The surface this binder covers is a helical face of its target, flanked by a loop and an acidic stretch of strand. The target is an IraD/Gp25-like domain-containing protein from the Terrabacteria group, possibly just one domain of it, and the binder is a helical miniprotein of 94 residues. Nothing here is measured: all structures and effects on binding are computed.

Target sequence: MTATSLRFDEGEGIVTSAAGRVAFVHGDDAIRQAIMLLLGTVPGERLMRPDYGSHLHRLLFAPNDQTTAGLAIHYVRHALERWEPRVEVEQVDADPDPDVATRLNVHLRYRVRQTLATGVLDYPLDLGEPS

Starting binder sequence: SSRAKVIMRALQMMLDLLEEGESGEEAFEEMKDMLGDIKKYVKRKGDDEELSEEDVDEAKDFIVEQMEEKGISPEDLTKDNLKEFMEKAEEEDQ

Backbone model:
């Protein structure tokens, strides 16, 4: 990835359009993409930031019960408070998916500190089949 | 039991944190923070039958009581202490 061709302005990110030109992602979308990246990264995957990421992977194969939901809530809040300073976490909740028994849907509400705008993000967490 | 499940997950979290190089104090504080998140979650969902706020409070009390019985402060927590607490929790759950 060529880091010099990427710029984040007020949380804006960069995307490639269907025509192959670089395009900017709007500010709210850039923060949302950063959160998705954070929650999907396992600590140790980034050589320059070995602590970066979330501990959601510890829940793999856990039963889809209330203790697991609470742990997911904790891991999401903890990761965001440590690694995403542009937002203040307002609430994290989690519900089992009504159709997929091994899926836990995490619901995040946050406030962007600079603009005070509220953001929401749904993160589907696949727990896998317990053995 | 639901209480035993919470105890075991809390103790396992602290064990993992010690293995990653965090201090006993840091592990203990994160464990309390995590139990707080579980308690808030349970409160929001109401009394659904599997896990109650009391289960979470009792889980915290168990861990603190084990530490007090052994004269162990958070800074002195070790992997062996946590494993002993896990064994004790399983015995009482029968």
């Amino acid at each position: 990835m060529t880091a010099t061709s990427l710029r984040f302005d007020e949380g804006e990110g960069i995307v490639t359009s269907a025509a192959g030109r670089v395009a900017f992602v709007h500010g709210d979308d850039a923060i949302r993409q950063a959160i998705m990246l954070l929650l999907g990264t396992v600590p140790g995957e980034r050589l320059m930031r070995p602590d970066y990421g979330s501990h959601l992977h510890r829940l793999l194969f856990a039963p889809n019960d209330q203790t697991t939901a609470g742990l997911a809530i904790h891991y999401v809040r903890h990761a965001l408070e440590r690694w995403e300073p542009r937002v203040e976490v307002e609430q994290v909740d989690a519900d089992p998916d009504p159709d997929v028994a091994t899926r836990l849907n995490v619901h995040l509400r946050y406030r962007v500190r600079q603009t005070l705008a509220t953001g929401v993000l749904d993160y589907p967490l696949d727990l896998g089949e317990p053995s | 039991s639901s209480r035993a499940k919470v105890i075991m997950r809390a103790l396992q979290m602290m064990l993992d944190l010690l293995e990653e190089g965090e201090s006993g104090e840091e592990a203990f504080e994160e464990m309390k923070d995590m139990l707080g998140d579980i308690k808030k979650y349970v409160k929001r969902k109401g009394d659904d039958e599997e896990l109650s706020e009391e289960d979470v409070d009792e889980a915290k009390d168990f861990i603190v009581e084990q530490m007090e019985e052994k004269g162990i402060s958070p800074e002195d927590l070790t992997k062996d202490n946590l494993k002993e607490f896990m064994e004790k929790a399983e015995e009482e759950d029968q």

Each design makes replacements in the running best binder, initially the starting sequence, and is compared with it.

How do p.Met13Ile and p.Asp37Thr affect the binder's recognition of the target?

Prediction: Recognition suffers. In the binder's first helix, Met13 rests against target Tyr75, whereas Ile13 meets target Leu71. In its second helix, Asp37 forms a hydrogen bond with target His74 and a salt bridge with target Arg77, while neutral Thr37 only lies against target Ile73 and His74. The lost polar bonds are a plausible cause, though neither replacement is tested alone.

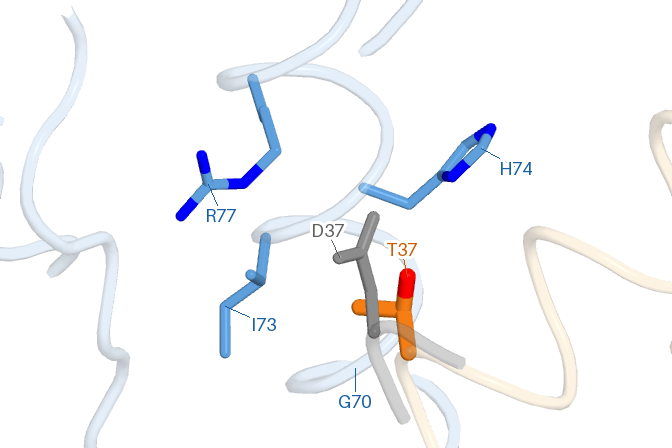
The p.Asp37Thr site, with the old side chain in gray, the new one in orange, and target Gly70, Ile73, His74 and Arg77 in blue. Here and below, any dashes link polar atoms that lie close in one sampled model; a bond that most other predictions lack is treated as absent in the text.

Does the design with p.Lys45Gln and p.Leu51Tyr weaken or strengthen the association?

Prediction: It weakens it greatly. Binder Lys45, in the second helix, pairs with target Asp93 and Asp95, and uncharged glutamine cannot keep those salt bridges. In the following binder loop, Tyr51 contacts target Gln66 and Thr67 but lacks the backbone hydrogen bond that Leu51 makes to Gln66. Binder Glu50 also ends up near the like charge of target Asp65. Any of these changes could contribute.

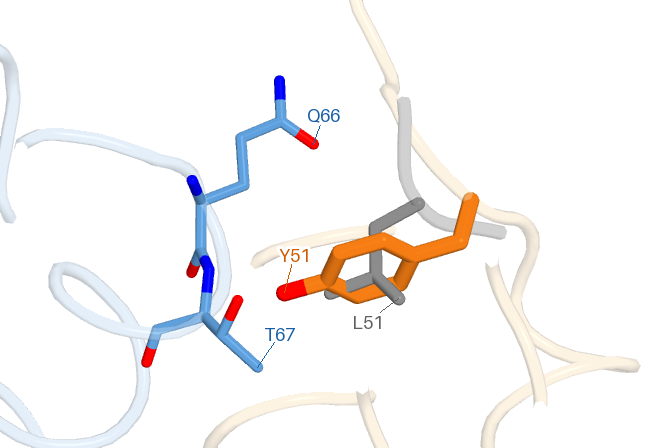
The p.Leu51Tyr site with target Gln66 and Thr67.

Should the design with p.Met34His and p.Tyr41Met bind better or worse than the running best?

Prediction: It should bind far worse. Along the binder's second helix, Met34 lies against target Leu71 and His74, and Tyr41 covers target Gln66, Ala69 and Ile73. The new design cannot be placed reliably, so its contacts are unknown. A polar histidine may suit the first patch poorly, and methionine may not cover the second as a broad ring does.

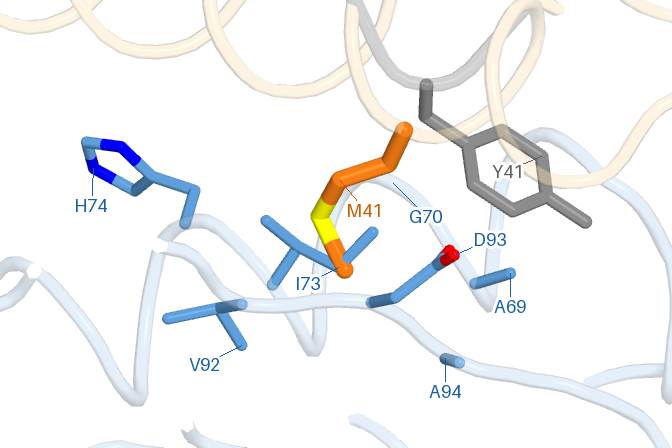
The p.Tyr41Met replacement, laid onto the earlier design's pose, near target Ala69, Ile73 and Ala94.

Should p.Glu20Ser, p.Asp33Tyr and p.Met34Glu go forward into affinity maturation?

Prediction: No; together they seem to undermine binding severely. Binder Glu20, in the first helix, pairs with target Arg58, and binder Asp33, in the second, with target Arg77. Both acids disappear, while a charge replaces the methionine beside target Leu71. No dependable arrangement emerges, so the cost of burying that charge is only one possible explanation.

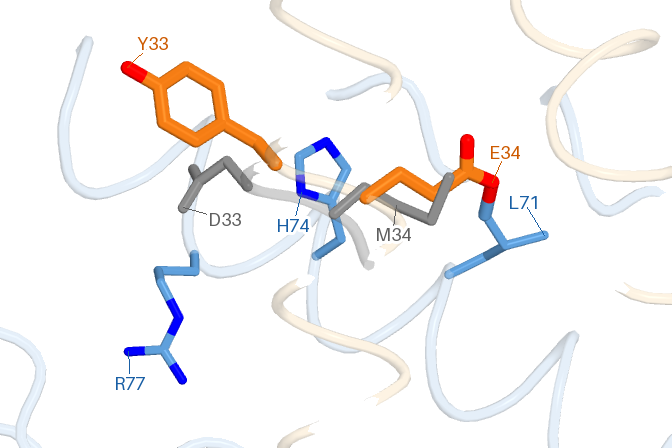
The p.Met34Glu and p.Asp33Tyr sites with target Leu71, His74 and Arg77.

Is the design with p.Glu20Asn and p.Arg44Tyr likely to gain or lose affinity?

Prediction: It is likely to lose a great deal. Binder Asn20 only grazes target Arg58, giving up the salt bridge. Binder Arg44, in the second helix, lies against target Gln91, hydrogen-bonds to the backbone of target Val92 and pairs with target Asp93, whereas tyrosine hardly reaches Gln91. Losing charge pairs at both ends of the interface probably matters.

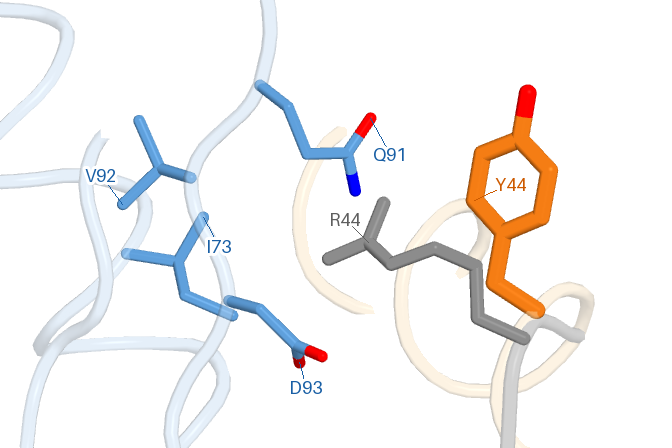
The p.Arg44Tyr site with target Gln91, Val92 and Asp93.

What do p.Ile38Lys, p.Glu50Tyr and p.Leu51Val do to recognition?

Prediction: Recognition suffers badly. Binder Ile38, in the second helix, sits over target Gly70. In the binder's loop, Leu51 holds target Gln66, which Glu50 only brushes. The model finds no trustworthy placement for this design. Glycine offers no side chain to pair with a charge, so lysine may be unwelcome there, but the loop replacements could also be responsible.

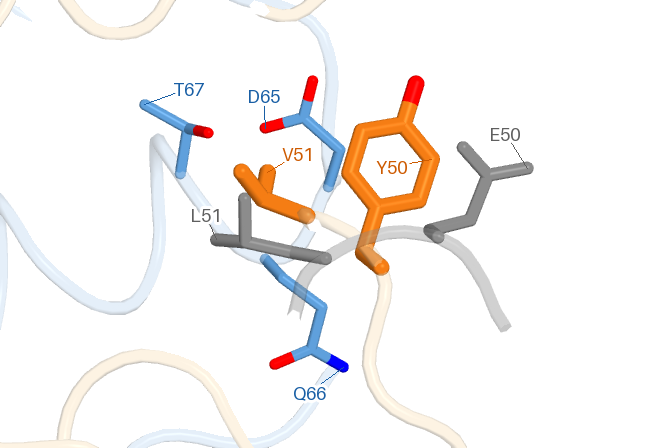
The p.Leu51Val and p.Glu50Tyr sites with target Asp65, Gln66 and Thr67.

Does p.Arg44Val weaken or strengthen the association?

Prediction: It weakens it. Where binder Arg44 engages target Gln91, Val92 and Asp93, valine makes no lasting contact. This lone replacement suggests that arginine's reach and charge both help it engage the target's strand.

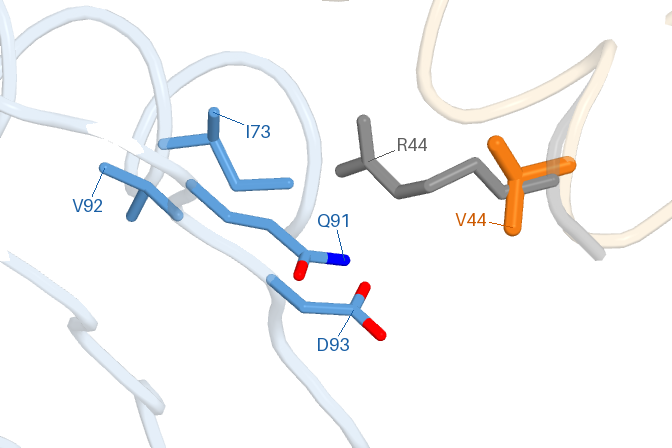
The p.Arg44Val site with target Gln91, Val92 and Asp93.

Should the p.Asp37Ser design bind better or worse than the running best?

Prediction: Far worse. Binder Ser37 still touches target His74, but the hydrogen bond to it and the salt bridge to target Arg77 are gone. Binder Asp33 also loses contact with that histidine. As threonine drops the same bonds, the carboxylate appears to be what this position needs.

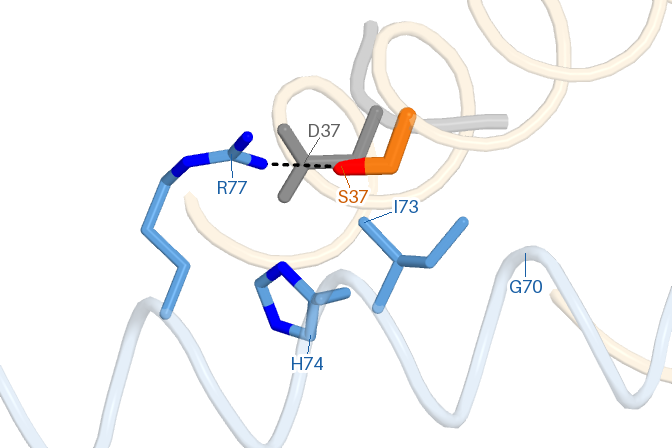
The p.Asp37Ser site with target His74 and Arg77.

Do p.Asp16Glu, p.Met34Glu and p.Arg44Glu belong in a round of affinity maturation?

Prediction: No; they seem to impair binding heavily. Binder Asp16, in the first helix, scarcely meets target Arg58, but the other two positions are well engaged. Their replacements would put acids beside nonpolar target Leu71 and negative target Asp93. Both look unfavorable, although the complex is too uncertain to show new contacts.

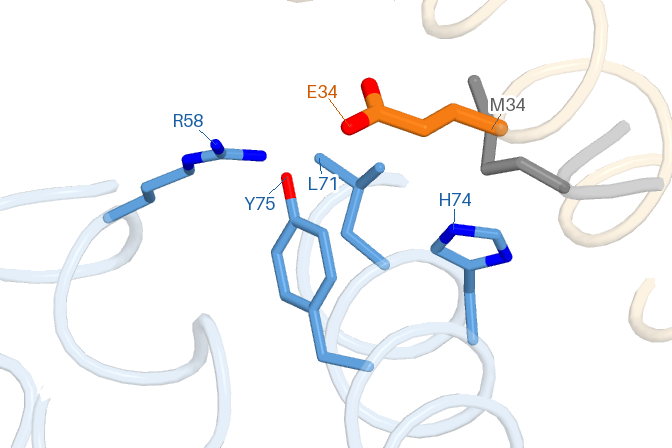
The p.Met34Glu site with target Leu71, His74 and Tyr75.

Is affinity likely to rise or fall with p.Glu30Phe, p.Arg44Lys and p.Asp48Gly?

Prediction: It is likely to fall sharply. In the binder's second helix, Phe30 spreads over target His55, His74, Tyr75 and His78 but loses the hydrogen bond of Glu30 to His74. Binder Lys44 keeps the salt bridge to target Asp93, without arginine's bond to the target backbone. Binder loop position 48 makes no stable contact either way. Wider packing may not repay the lost hydrogen bonds, and glycine could also loosen the loop.

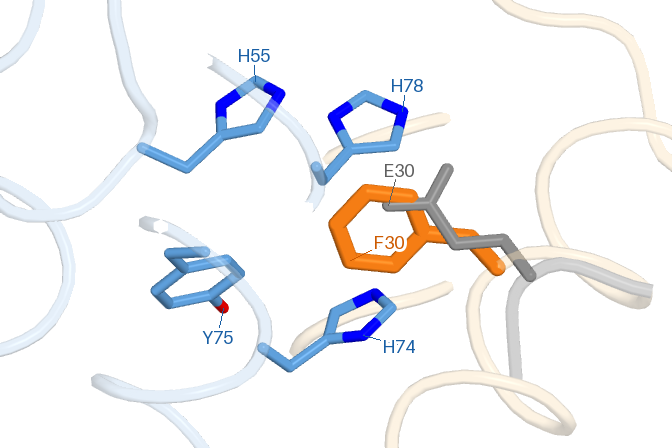
The p.Glu30Phe site with target His55, His74, Tyr75 and His78.

How does p.Arg44Phe affect recognition of the target?

Prediction: Recognition suffers. Binder Phe44 leans on target Asp93, but its ring can supply neither arginine's salt bridge nor its hydrogen bond to target Val92. Taken with the valine result, this suggests that nonpolar side chains, small or large, are poor substitutes here.

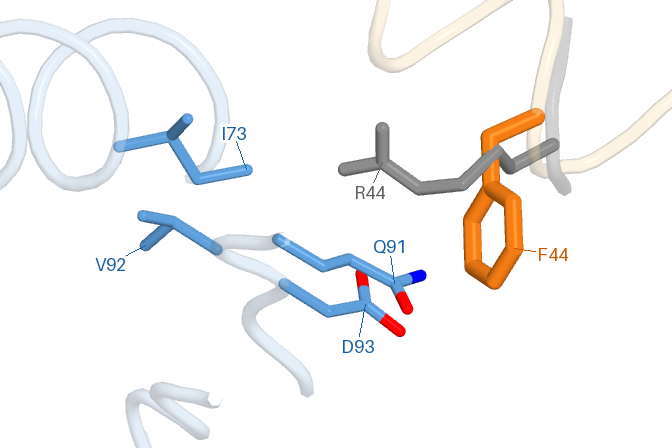
The p.Arg44Phe site with target Gln91, Val92 and Asp93.

Do p.Lys5Met and p.Ile38Val weaken or strengthen the association?

Prediction: They do neither, and the starting sequence remains the running best. Position 5, in the binder's first helix, only skims target Asp65 with either side chain. Binder Val38 covers target Gly70 as isoleucine does, which may explain why the smaller hydrophobic residue is tolerated.

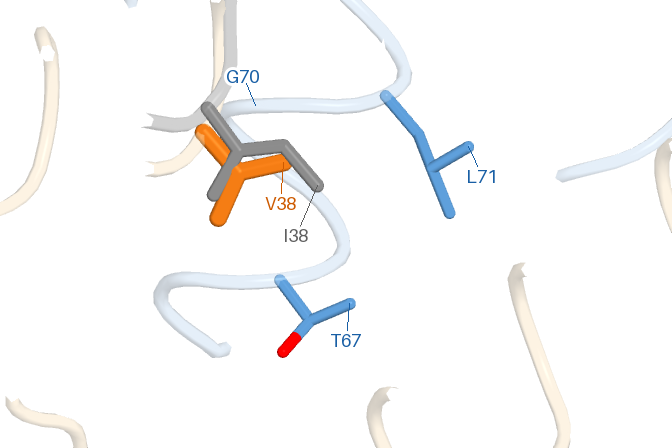
The p.Ile38Val site with target Thr67, Gly70 and Leu71.

Should the p.Glu20Asp design bind better or worse than the running best?

Prediction: It should bind better, and it becomes the running best. Both acids at binder position 20 form a salt bridge with target Arg58, so that contact does not explain the gain. The shorter aspartate may give up less freedom of motion on pairing.

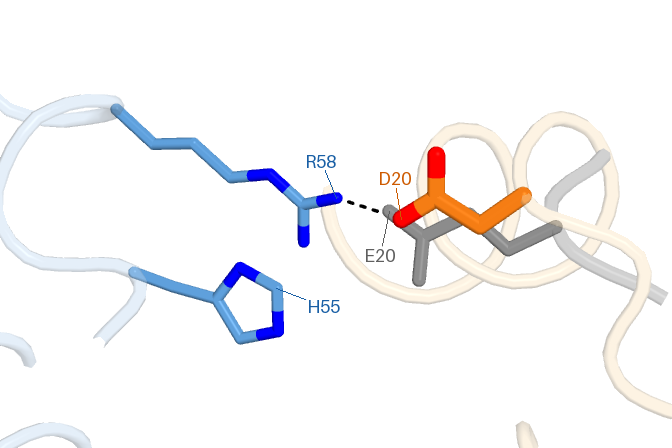
The p.Glu20Asp site with target His55 and Arg58.

Should p.Glu50Asp go forward into affinity maturation?

Prediction: It is optional, as binding seems unaffected, and it is not carried forward. In the running best, the backbone of binder Glu50 hydrogen-bonds to target Gln66, while Asp50 makes only glancing contact. That loop bond appears to contribute little.

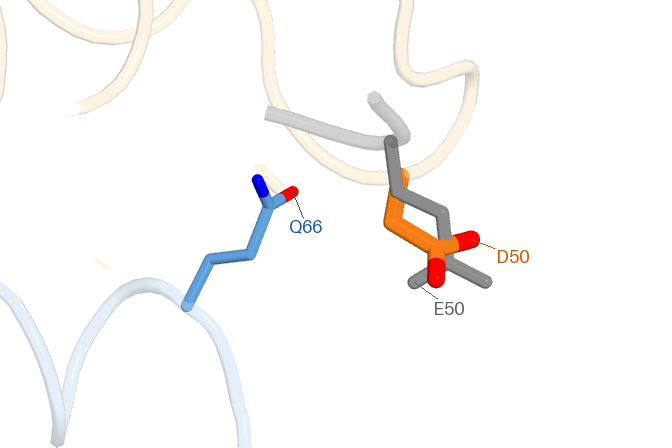
The p.Glu50Asp site with target Gln66.

Is the design with p.Leu17Asn, p.Asp20Glu and p.Asp33Ser likely to gain or lose affinity?

Prediction: It is likely to gain, and all three replacements enter the running best. In the binder's first helix, Leu17 hardly meets target Arg58, whereas Asn17 hydrogen-bonds to it. The restored binder Glu20 keeps a salt bridge to that arginine, though binder Asp16 loses one. Binder Ser33 gives up aspartate's pairing with target Arg77 and only brushes target His74. An amide suits arginine better than leucine does, but its share of the gain cannot be separated out.

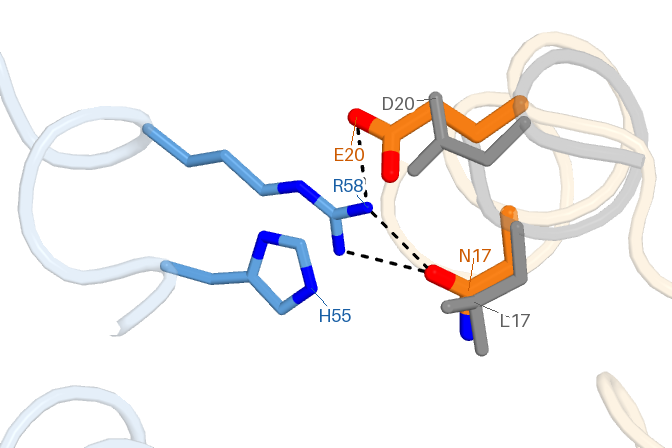
The p.Asp20Glu and p.Leu17Asn sites with target His55 and Arg58.

What effect do p.Ile38Met and p.Phe85Met have on recognition?

Prediction: Recognition improves, and this design becomes the running best. Binder Met38 keeps the contact with target Gly70 and extends to target Thr67, while binder Arg9 switches from resting on Thr67 to hydrogen-bonding with it. Position 85, in the binder's fourth helix, has no consistent target contact before or after. A longer, flexible side chain at 38 may fit the surface better, though an indirect effect from 85 remains possible.

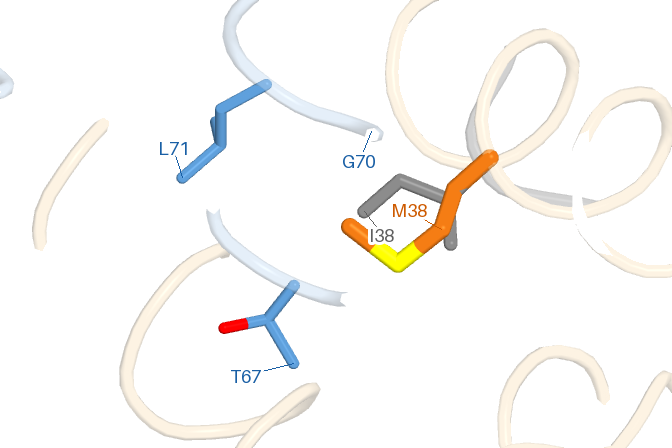
The p.Ile38Met site with target Thr67, Gly70 and Leu71.

Do p.Asp37Trp and p.Met38Asp weaken or strengthen the association?

Prediction: They weaken it greatly and are not kept. A bulky ring replaces the binder acid that holds target His74 and Arg77, and a charge replaces the methionine over target Thr67 and Gly70. No reliable complex is found, but the result fits an apparent need for an acid at binder position 37 and a nonpolar residue at 38.

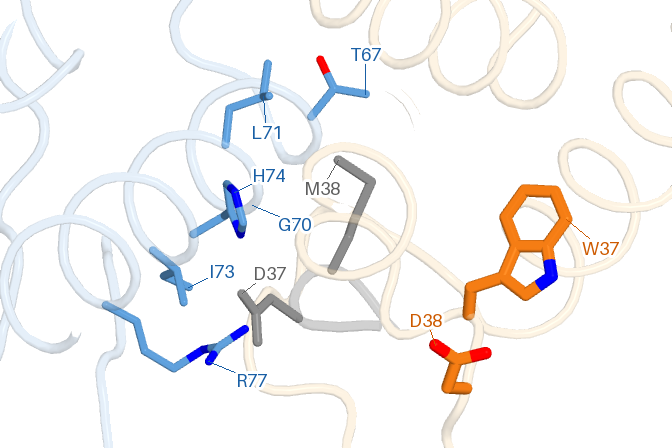
The p.Asp37Trp and p.Met38Asp replacements, laid onto the earlier design's pose, near target Thr67, Gly70, His74 and Arg77.

Should the design with p.Ser33Arg and p.Glu49Asp bind better or worse than the running best?

Prediction: About the same, so the running best stands. There, binder Ser33 hydrogen-bonds to target Arg77, whereas Arg33 only skirts target His74 and His78. In the binder's loop, Asp49 preserves the packing and hydrogen bond of Glu49 with target Gln66. Both positions appear to allow some variation.

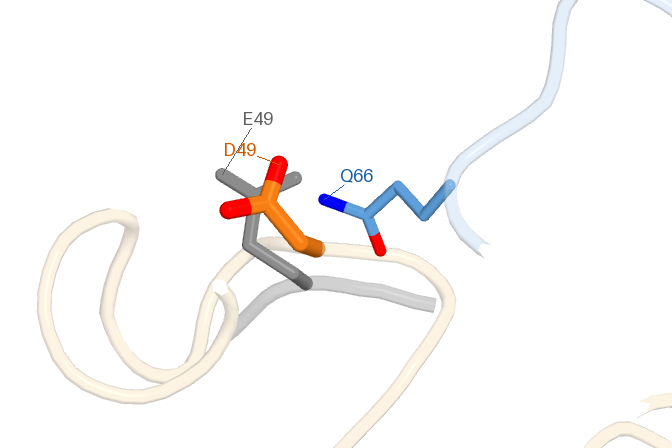
The p.Glu49Asp site with target Gln66.

The best design overall has this sequence: SSRAKVIMRALQMMLDNLEEGESGEEAFEEMKSMLGDMKKYVKRKGDDEELSEEDVDEAKDFIVEQMEEKGISPEDLTKDNLKEMMEKAEEEDQ

It differs from the start by p.Leu17Asn, p.Asp33Ser, p.Ile38Met and p.Phe85Met, with position 20 back at glutamate. It is predicted to bind far better than the starting binder, and its interface is modelled with confidence.

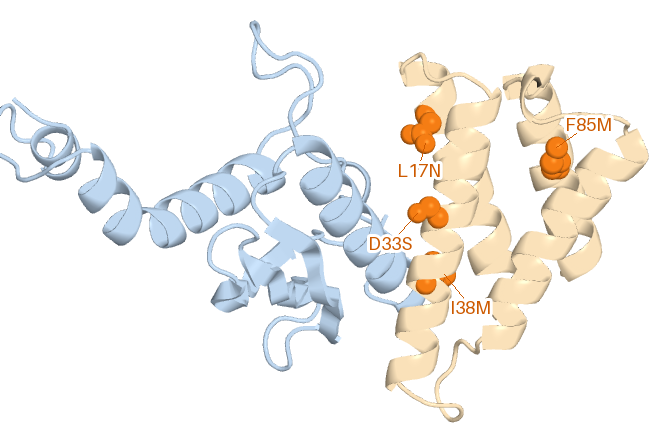
The whole final complex, with the target in pale blue, the binder in pale orange and the side chains that differ from the start as orange spheres.

Against this target, the predictions favor a second binder helix with a nonpolar center and precise polar contacts around it. The center comprises Met34 against target Leu71 and His74, Tyr41 over target Ala69 and Ile73, and a hydrophobic residue at 38 over target Gly70, methionine in the best design. Single replacements give the clearest support to binder Asp37, which links target His74 and Arg77, and binder Arg44, which engages target Asp93 and the neighboring backbone.

With less certainty, because the evidence comes mostly from combined replacements, the predictions favor binder Glu30 at target His74, binder Lys45 at target Asp93 and Asp95, and binder Leu51 at target Gln66. Target Arg58 appears well served by an acid at binder position 20 and asparagine at 17. Binder positions 5, 33, 49 and 50 seem more forgiving. The predictions argue against putting charge at 34 or 38, removing the acid at 37, or trading the hydrogen bonds and salt bridges at 30 and 44 for aromatic bulk.